Q: What surface of the target does this binder cover?

A: A helical face of the SAV-6107-like HEPN domain-containing protein from Streptomyces, where charged side chains, notably arginines, lie among alanines and aromatic rings. The minibinder has 82 residues and meets this face with its first two helices. All structures and binding outcomes here are computed, not measured.

Q: The target sequence is: MQRQEAVWQARRDAYASFLGQIEVMKRAIAHMQATAGMYEEGLGRSGADLTAAKEAMARTFEVLWFRESALRLSVDTDEADRAEALMVLARRAMEHAEDFADAAWSAQRGPYEPGRRLDAAMRELHGGVLEWTRTARRNLEGGAQATD

The starting binder is: SIEEELDETYEELNEAIDEADAAGHKKGLSEKAYDKLEKELNRLSNKGVYIYFLLDDKEESIELLEELIEEAEEIIEKVEKA

Co-folded model of the target and the binder:
């Protein structure tokens, strides 16, 4: 009884911790994108603002990675694989945000391909988070007995 | 719910941006004209990101995103008329 409750609570805590950090990560990437866009447009952002946003984004990803590692200890292989897939999407979005910022820093005025790749990566991350959250909520609410 | 409406509105904006880009390809815009189109669409996308992820007022965010959708639709019309 107490052991099952402790396992259940650890799992729920790990899900909540990971989901919360995913939202923080999405905001950090969006902040980086908005800062770079404002910098490129001359709208009151400095190179120092851009550097600070990039460093905050990288630190946020580090925390996300640790939260995902903790989740992996609390869930089965299928759920761990889904979380890892989501981490891949988050890393891609972060890398594209860095590319977008680098293009903004160089004052490039050509095609905004880095911006388009970032947009696509953010949409993939957003969709992945929605799908993962729906699955995670179902698993927590059901107390899932998948092996029957 | 307001959260579901916000998510749907943001997805609609992204779909409109994609549709405008596709219209540019279909029309066969020159390289220079297409670069200008991509700049306009990137600005809409950056605004959409700010509104969706960083503003705290969900009702205001929906209204602002709807304005961006209207802008994207105007861009589609402009491209198709070019």
């Amino acid at each position: 009884m107490q052991r099952q409750e402790a396992v259940w609570q650890a799992r729920r805590d790990a899900y909540a911790s990971f989901l919360g950090q995913i939202e923080v990560m999405k905001r950090a990437i969006a902040h980086m994108q908005a800062t770079a866009g404002m910098y490129e447009e001359g709208l009151g952002r400095s190179g120092a603002d851009l550097t600070a946003a990039k460093e905050a984004m990288a630190r946020t990803f580090e925390v996300l990675w640790f939260r995902e590692s903790a989740l992996r200890l609390s869930v089965d292989t299928d759920e761990a694989d889904r979380a890892e897939a989501l981490m891949v999407l988050a890393r891609r979005a972060m890398e594209h945000a860095e590319d977008f910022a680098d293009a903004a820093w160089s004052a490039q005025r050509g095609p905004y391909e880095p911006g388009r790749r970032l947009d696509a990566a953010m949409r993939e991350l957003h969709g992945g988070v929605l799908e993962w959250t729906r699955t995670a909520r179902r698993n927590l609410e059901g107390g899932a007995q998948a092996t029957d | 719910s307001i959260e579901e409406e916000l998510d749907e509105t943001y997805e609609e904006l992204n779909e409109a941006i994609d549709e405008a880009d596709a219209a540019g390809h279909k029309k066969g815009l020159s390289e220079k004209a297409y670069d200008k189109l991509e700049k306009e669409l990137n600005r809409l996308s950056n605004k959409g990101v700010y509104i969706y992820f960083l503003l705290d007022d969900k009702e205001e965010s929906i209204e602002l995103l709807e304005e961006l959708i209207e802008e994207a639709e105007e861009i589609i019309e402009k491209v198709e008329k070019a």

How do they fit together?

A: On binder helix 1, Asn14 and Asp18 meet target Arg123, and Asp21 pairs with target Arg116. On helix 2, Glu38 also pairs with that arginine, Ser45 and Asn46 hydrogen-bond to target Asp119 and Gln33 respectively, and Phe53 rests on target Ala30 and Met122.

Q: Each trial mutates the best binder so far, the parent sequence. Should the first, Asn14Asp/Asn46His, be considered a gain-of-binding variant?

A: No, it is predicted to lose binding. In the parent sequence, Asn14 lies against target Arg123 and Asn46 bonds to target Gln33. The variant cannot be placed reliably, so its contacts are unknown. A bulkier histidine may spoil the hydrogen bond, but either mutation could be responsible.

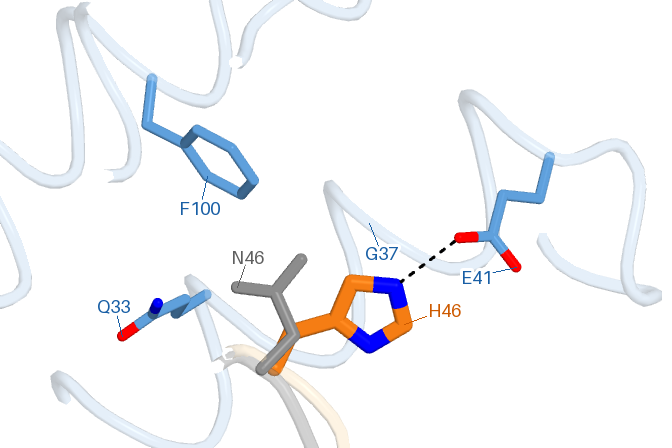
Asn46His near target Gln33, Gly37, Glu41 and Phe100, with the old side chain gray, the new one orange and target residues blue. The close-ups each come from a single predicted structure, whose polar contacts are dashed; the description keeps to bonds found in a majority of the models.

Q: Does Tyr52Phe reduce how well the binder holds onto the target?

A: No, the predicted hold becomes firmer, and the mutation is kept. On helix 2, tyrosine only grazes target His126, whereas phenylalanine packs against it. Removing the hydroxyl probably lets the ring settle closer without burying a polar group.

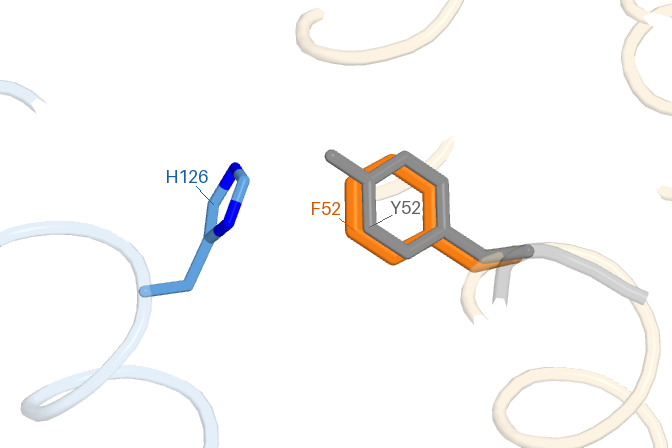
Tyr52Phe beside target His126.

Q: Is Asp7Gln/Glu38Gln/Asn42Phe a stronger or weaker binder than the parent sequence?

A: Weaker, by prediction. Beforehand, binder Asp7 on helix 1 hydrogen-bonds to target His126, binder Glu38 forms a salt bridge with target Arg116, and binder Glu38 and Asn42 both touch target Tyr112. No dependable arrangement emerges afterward. Removing acids beside an arginine-rich surface may hurt, as may the added ring.

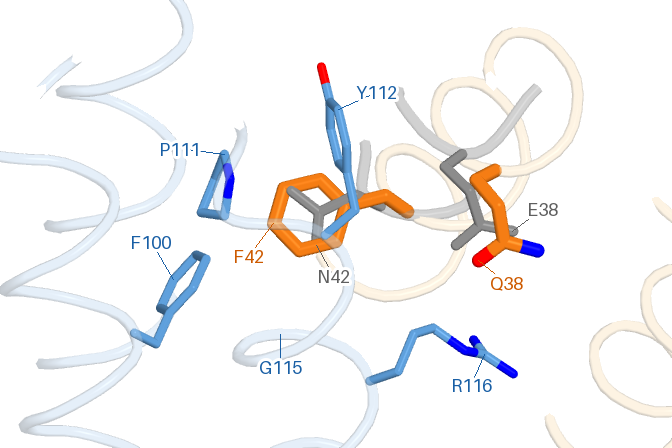
Asn42Phe and Glu38Gln near target Phe100, Pro111, Tyr112 and Arg116.

Q: Does Glu38Asp count as a gain-of-binding variant?

A: No, it loses binding in the prediction. Aspartate still touches target Tyr112, but the salt bridge to target Arg116 disappears, although binder Arg43 picks up a contact with target Glu41. The charge is unchanged, so the likely problem is reach: aspartate is one carbon shorter.

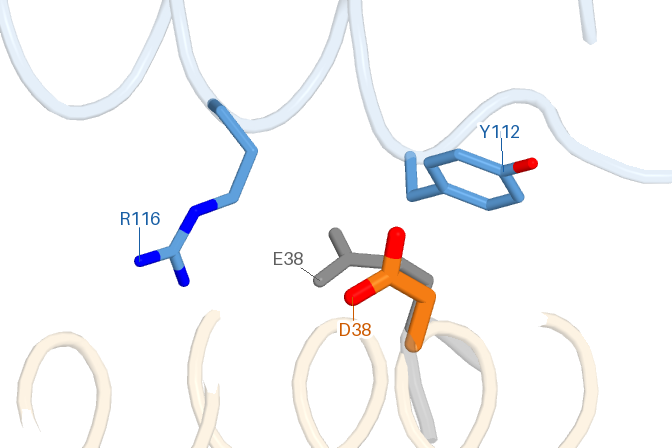
Glu38Asp with target Tyr112 and Arg116.

Q: Does Asn14Gln/Ser45Thr/Asp56Asn loosen the hold?

A: Yes, the modelled hold is greatly reduced. The parent sequence has Asn14 against target Arg123, Ser45 bonded to target Asp119, and Asp56, in the loop after helix 2, paired with target Arg27. The variant has no trustworthy placement. Neutralizing the loop acid would remove a salt bridge, and threonine's methyl might crowd the serine site, but their effects cannot be separated.

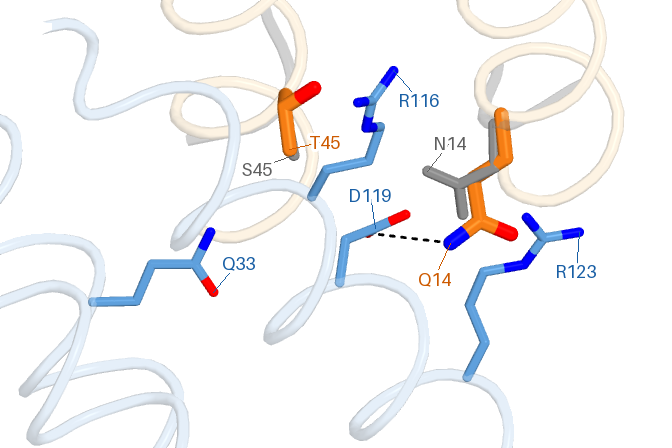
Asn14Gln and Ser45Thr among target Gln33, Arg116, Asp119 and Arg123.

Q: Is Lys39Arg/Phe52Ile/Leu54Val stronger or weaker than the parent sequence?

A: It is predicted to be much weaker. These helix 2 residues all start in contact: Lys39 with target Tyr112, Phe52 with target His126, and Leu54 with target Arg27 and Ala30. Where their replacements sit is uncertain. Isoleucine and valine branch close to the backbone and reach less far than the residues they replace, plausibly leaving gaps.

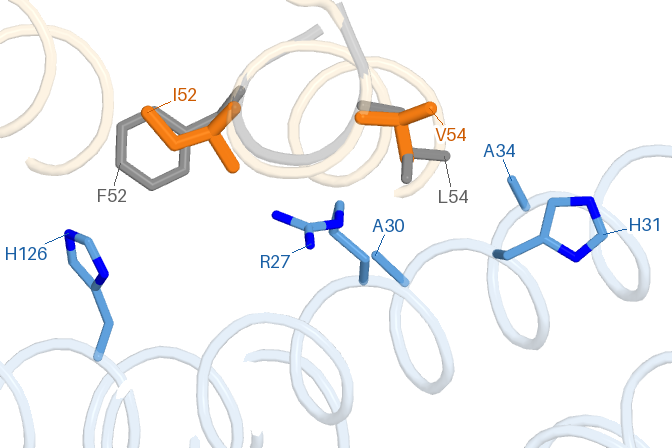
Leu54Val and Phe52Ile near target Arg27, Ala30, His31 and His126.

Q: Should Ile17Val/Phe53Tyr be considered a gain of binding?

A: No, predicted binding is about neutral, so the parent sequence stays. Binder Tyr53 keeps phenylalanine's contacts with target Lys26, Arg27, Ala30 and Met122 and adds a hydrogen bond to that methionine's backbone. On helix 1, Val17 brushes target Arg116, and binder Asp18 gains a salt bridge to it. The new polar contacts may only repay the cost of displacing water.

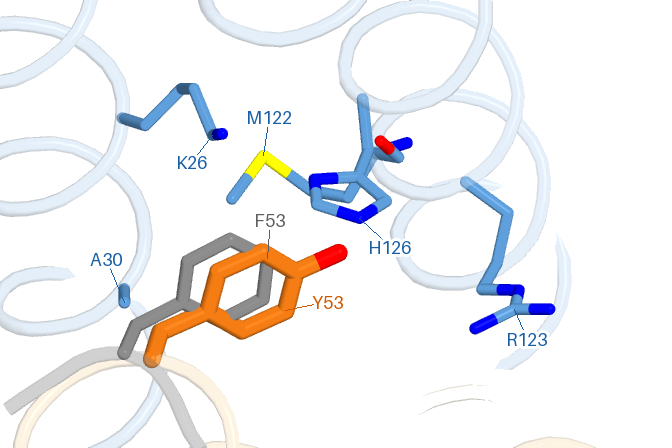
Phe53Tyr among target Lys26, Ala30, Met122, Arg123 and His126.

Q: Does Asn14Met reduce the binder's hold?

A: No, the computed hold becomes far firmer, and this is the new parent sequence. Like asparagine, methionine lies against target Arg123, but its flexible, nonpolar chain probably suits the arginine's hydrocarbon stem better. Elsewhere, binder Glu11 gains a salt bridge to the same arginine, and binder Asn42 reaches target Phe100.

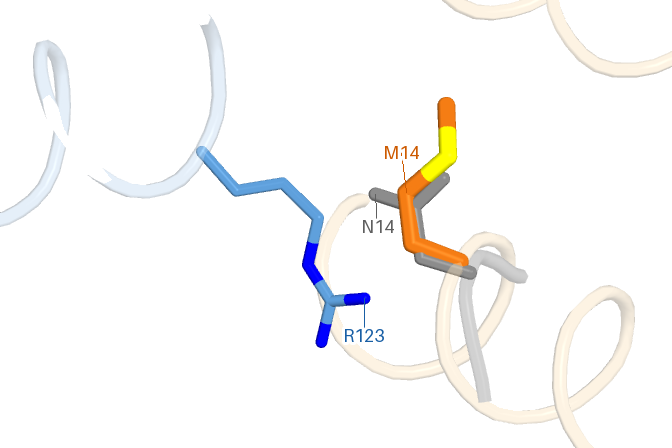
Asn14Met beside target Arg123.

Q: Is Asn42Leu/Lys47Arg a stronger or weaker binder?

A: Stronger in the prediction, and both helix 2 mutations carry forward. Leu42 keeps the contacts with target Phe100 and Tyr112 and adds target Pro111, a nonpolar cluster that should suit leucine. Arg47 pairs with target Glu41, where lysine had no steady partner. Either could drive the gain. Meanwhile, target Arg116 trades its salt bridge with binder Glu38 for one with binder Asp18 and meets binder Ile17, while binder Lys39 leaves target Tyr112.

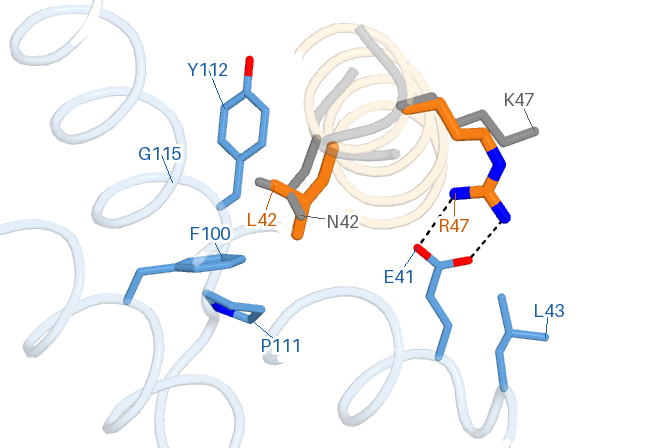
Asn42Leu and Lys47Arg near target Glu41, Phe100, Pro111 and Tyr112.

Q: Is Lys39Arg on its own a gain-of-binding variant?

A: No, computed binding is essentially neutral, and it is not kept. Neither side chain steadily touches the target, which probably explains the indifference. Binder Met14 gains a backbone hydrogen bond with target Arg116, without evident benefit.

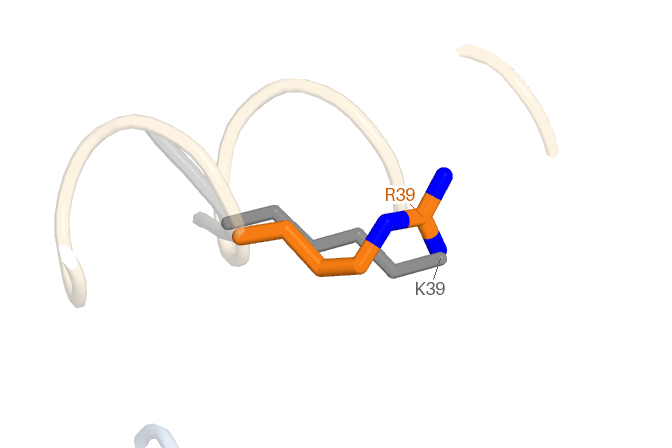
Lys39Arg, with no target residue near enough to be drawn.

Q: Does Glu38Phe/Leu54Met weaken the hold?

A: Yes, the predicted hold drops sharply. Binder Glu38 lies against target Tyr112, near the like-charged target Glu113, and binder Leu54 covers target Arg27, Ala30 and His31. The variant's contacts are unresolved. Any relief of repulsion is apparently outweighed, perhaps by phenylalanine's bulk or the loss of leucine's shape.

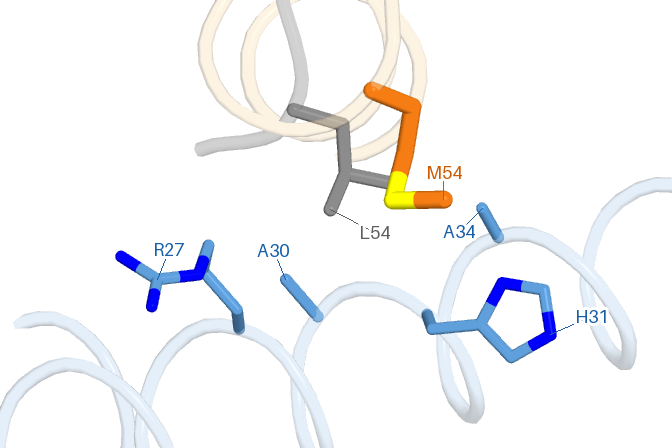
Leu54Met beside target Arg27, Ala30, His31 and Ala34.

Q: Is Asp7Val/Asp18Asn/Arg47Ile stronger or weaker than the parent sequence?

A: Far weaker, as modelled. The original side chains supply a hydrogen bond to target His126 and salt bridges to target Arg116 and Glu41, respectively. No convincing complex emerges, but valine and isoleucine cannot make such bonds and asparagine has no charge, so lost polar pairing is a reasonable explanation.

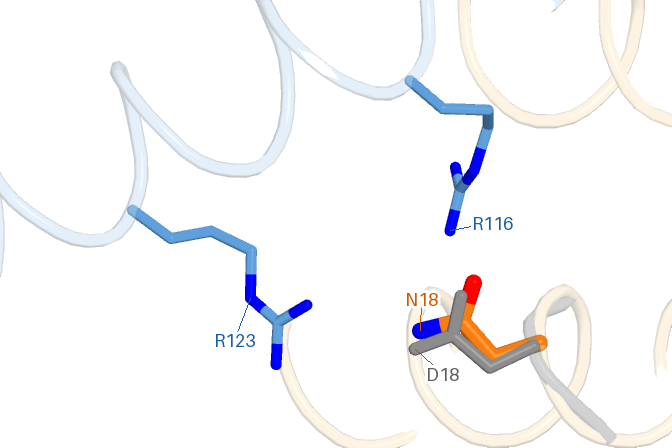
Asp18Asn near target Arg116 and Arg123, with the variant laid onto the parent sequence's pose.

Q: Should Ile17His/Ser45Lys be considered a gain-of-binding variant?

A: No, a large loss of binding is predicted. Binder Ile17 rests on target Arg116, and binder Ser45 bonds to target Asp119. The variant's position is uncertain. Lysine could in principle pair with aspartate, but it may be too long for the space serine fills, and histidine may fit poorly against the arginine.

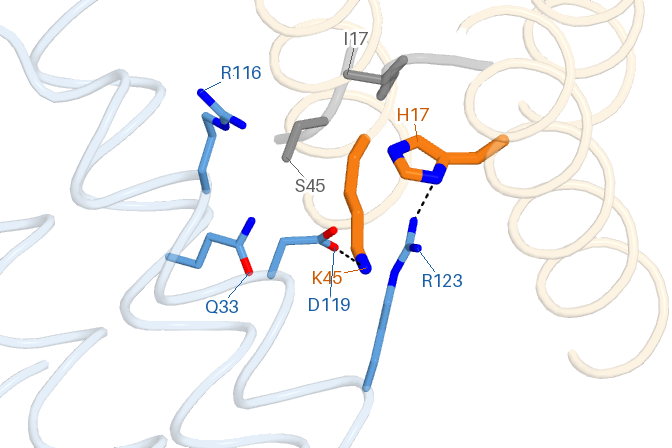
Ser45Lys and Ile17His among target Gln33, Arg116, Asp119 and Arg123.

Q: Does Leu42Tyr/Phe53Asn/Asp56Glu reduce the hold?

A: Yes, the expected hold is much reduced. The parent sequence has Leu42 in the cluster around target Phe100, Phe53 over target Ala30 and Met122, and Asp56 paired with target Arg27. With no reliable structure for the variant, the causes are conjecture: tyrosine may overfill its site, asparagine may leave nonpolar surface bare, and glutamate may misalign the salt bridge.

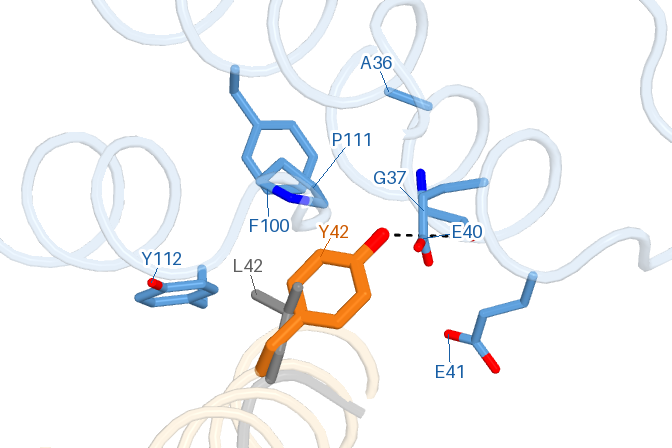
Leu42Tyr near target Glu40, Glu41, Phe100, Pro111 and Tyr112.

Q: Is Ile17Tyr a stronger or weaker binder?

A: Much weaker, by prediction. Both side chains lie against target Arg116, and binder Da21 merely switches from packing against target Tyr112 to hydrogen-bonding with it. These contacts do not explain so large a loss.

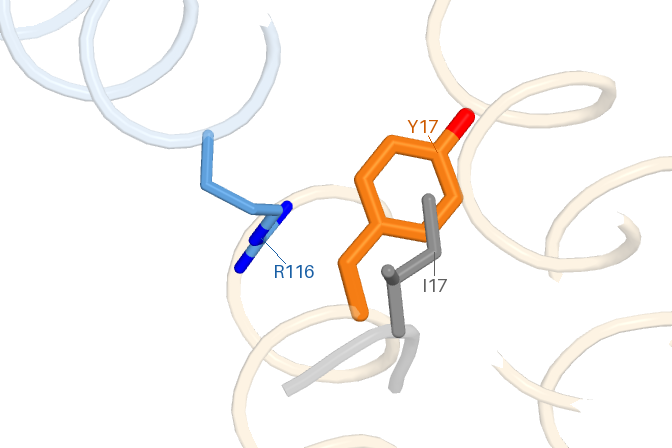
Ile17Tyr beside target Arg116.

Q: Does Asp18Asn alone give a gain of binding?

A: No, it is computed to lose binding. The salt bridge to target Arg116 becomes an ordinary hydrogen bond, and binder Arg43 loses touch with target Glu41. Since asparagine is nearly the same size as aspartate, the charge itself appears to matter.

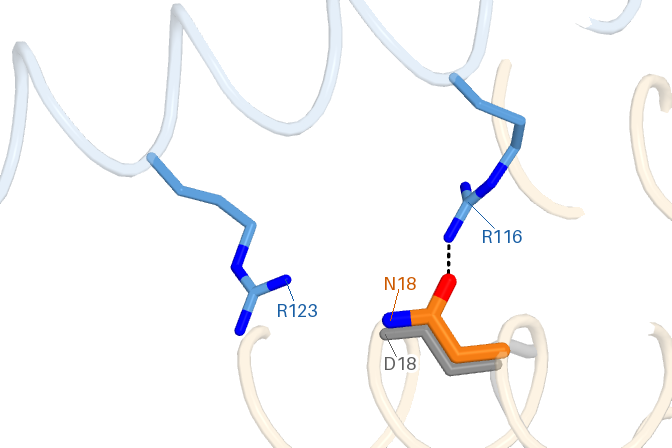
Asp18Asn with target Arg116 and Arg123.

Q: Does Asp35Glu/Arg43Lys/Val49Ala reduce how well the binder holds on?

A: No, the predicted hold becomes firmer, and these helix 2 mutations are kept. Position 35 has no steady contact either way, and Lys43 touches target Glu41 as arginine did. Val49 lay against target Ala30 and Gln33, whereas Ala49 only skims target Gln33 and Asp119. Binder Leu42 gains target Glu40 and binder Asn46 gains target Phe100, while binder Leu54 loses target His31. Small, helix-friendly alanine may let the helix settle differently, but no trial isolates it.

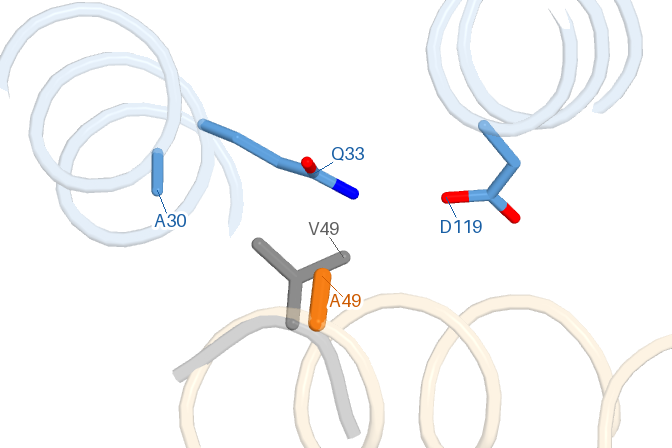
Val49Ala near target Ala30, Gln33 and Asp119.

Q: Which design is best overall?

A: The one carrying Asn14Met/Asp35Glu/Asn42Leu/Arg43Lys/Lys47Arg/Val49Ala/Tyr52Phe. It is predicted to bind far better than the start, with a confidently modelled interface. Its sequence is: SIEEELDETYEELMEAIDEADAAGHKKGLSEKAYEKLEKELLKLSNRGAYIFFLLDDKEESIELLEELIEEAEEIIEKVEKA

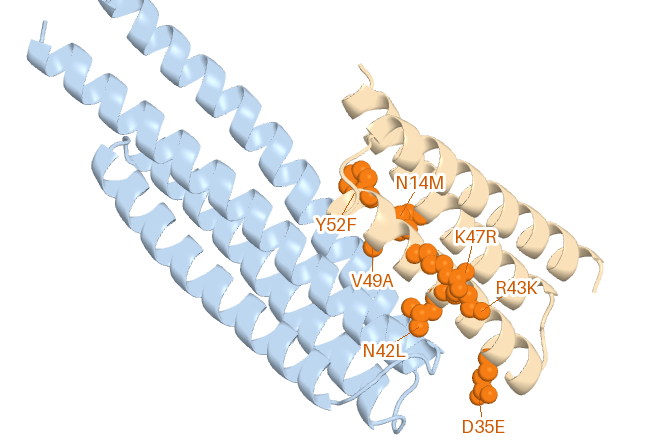
The final complex, with the target pale blue, the binder pale orange and side chains that differ from the start as orange spheres.

Q: What does this target want from a binder?

A: The predictions favor well-fitted nonpolar side chains. The clearest cases are binder Met14 against target Arg123 and binder Phe52 against target His126. Combined mutations also support binder Leu42 at target Phe100, Pro111 and Tyr112, and an aromatic ring at binder position 53 with leucine at 54, both over target Ala30.

They also favor matched polar partners. Binder Asp18 with target Arg116 has direct support. Less directly supported are binder Glu11, Arg47 and Asp56, opposite target Arg123, Glu41 and Arg27, and binder Asp7, Ser45 and Asn46, bonding to target His126, Asp119 and Gln33, each in that order.

In the binder, the predictions argue against tyrosine at 17, neutralizing Asp18, and shortening Glu38 where it reaches for target Arg116. More tentatively, they discourage enlarging Ser45 or shrinking the side chains at 52 to 54.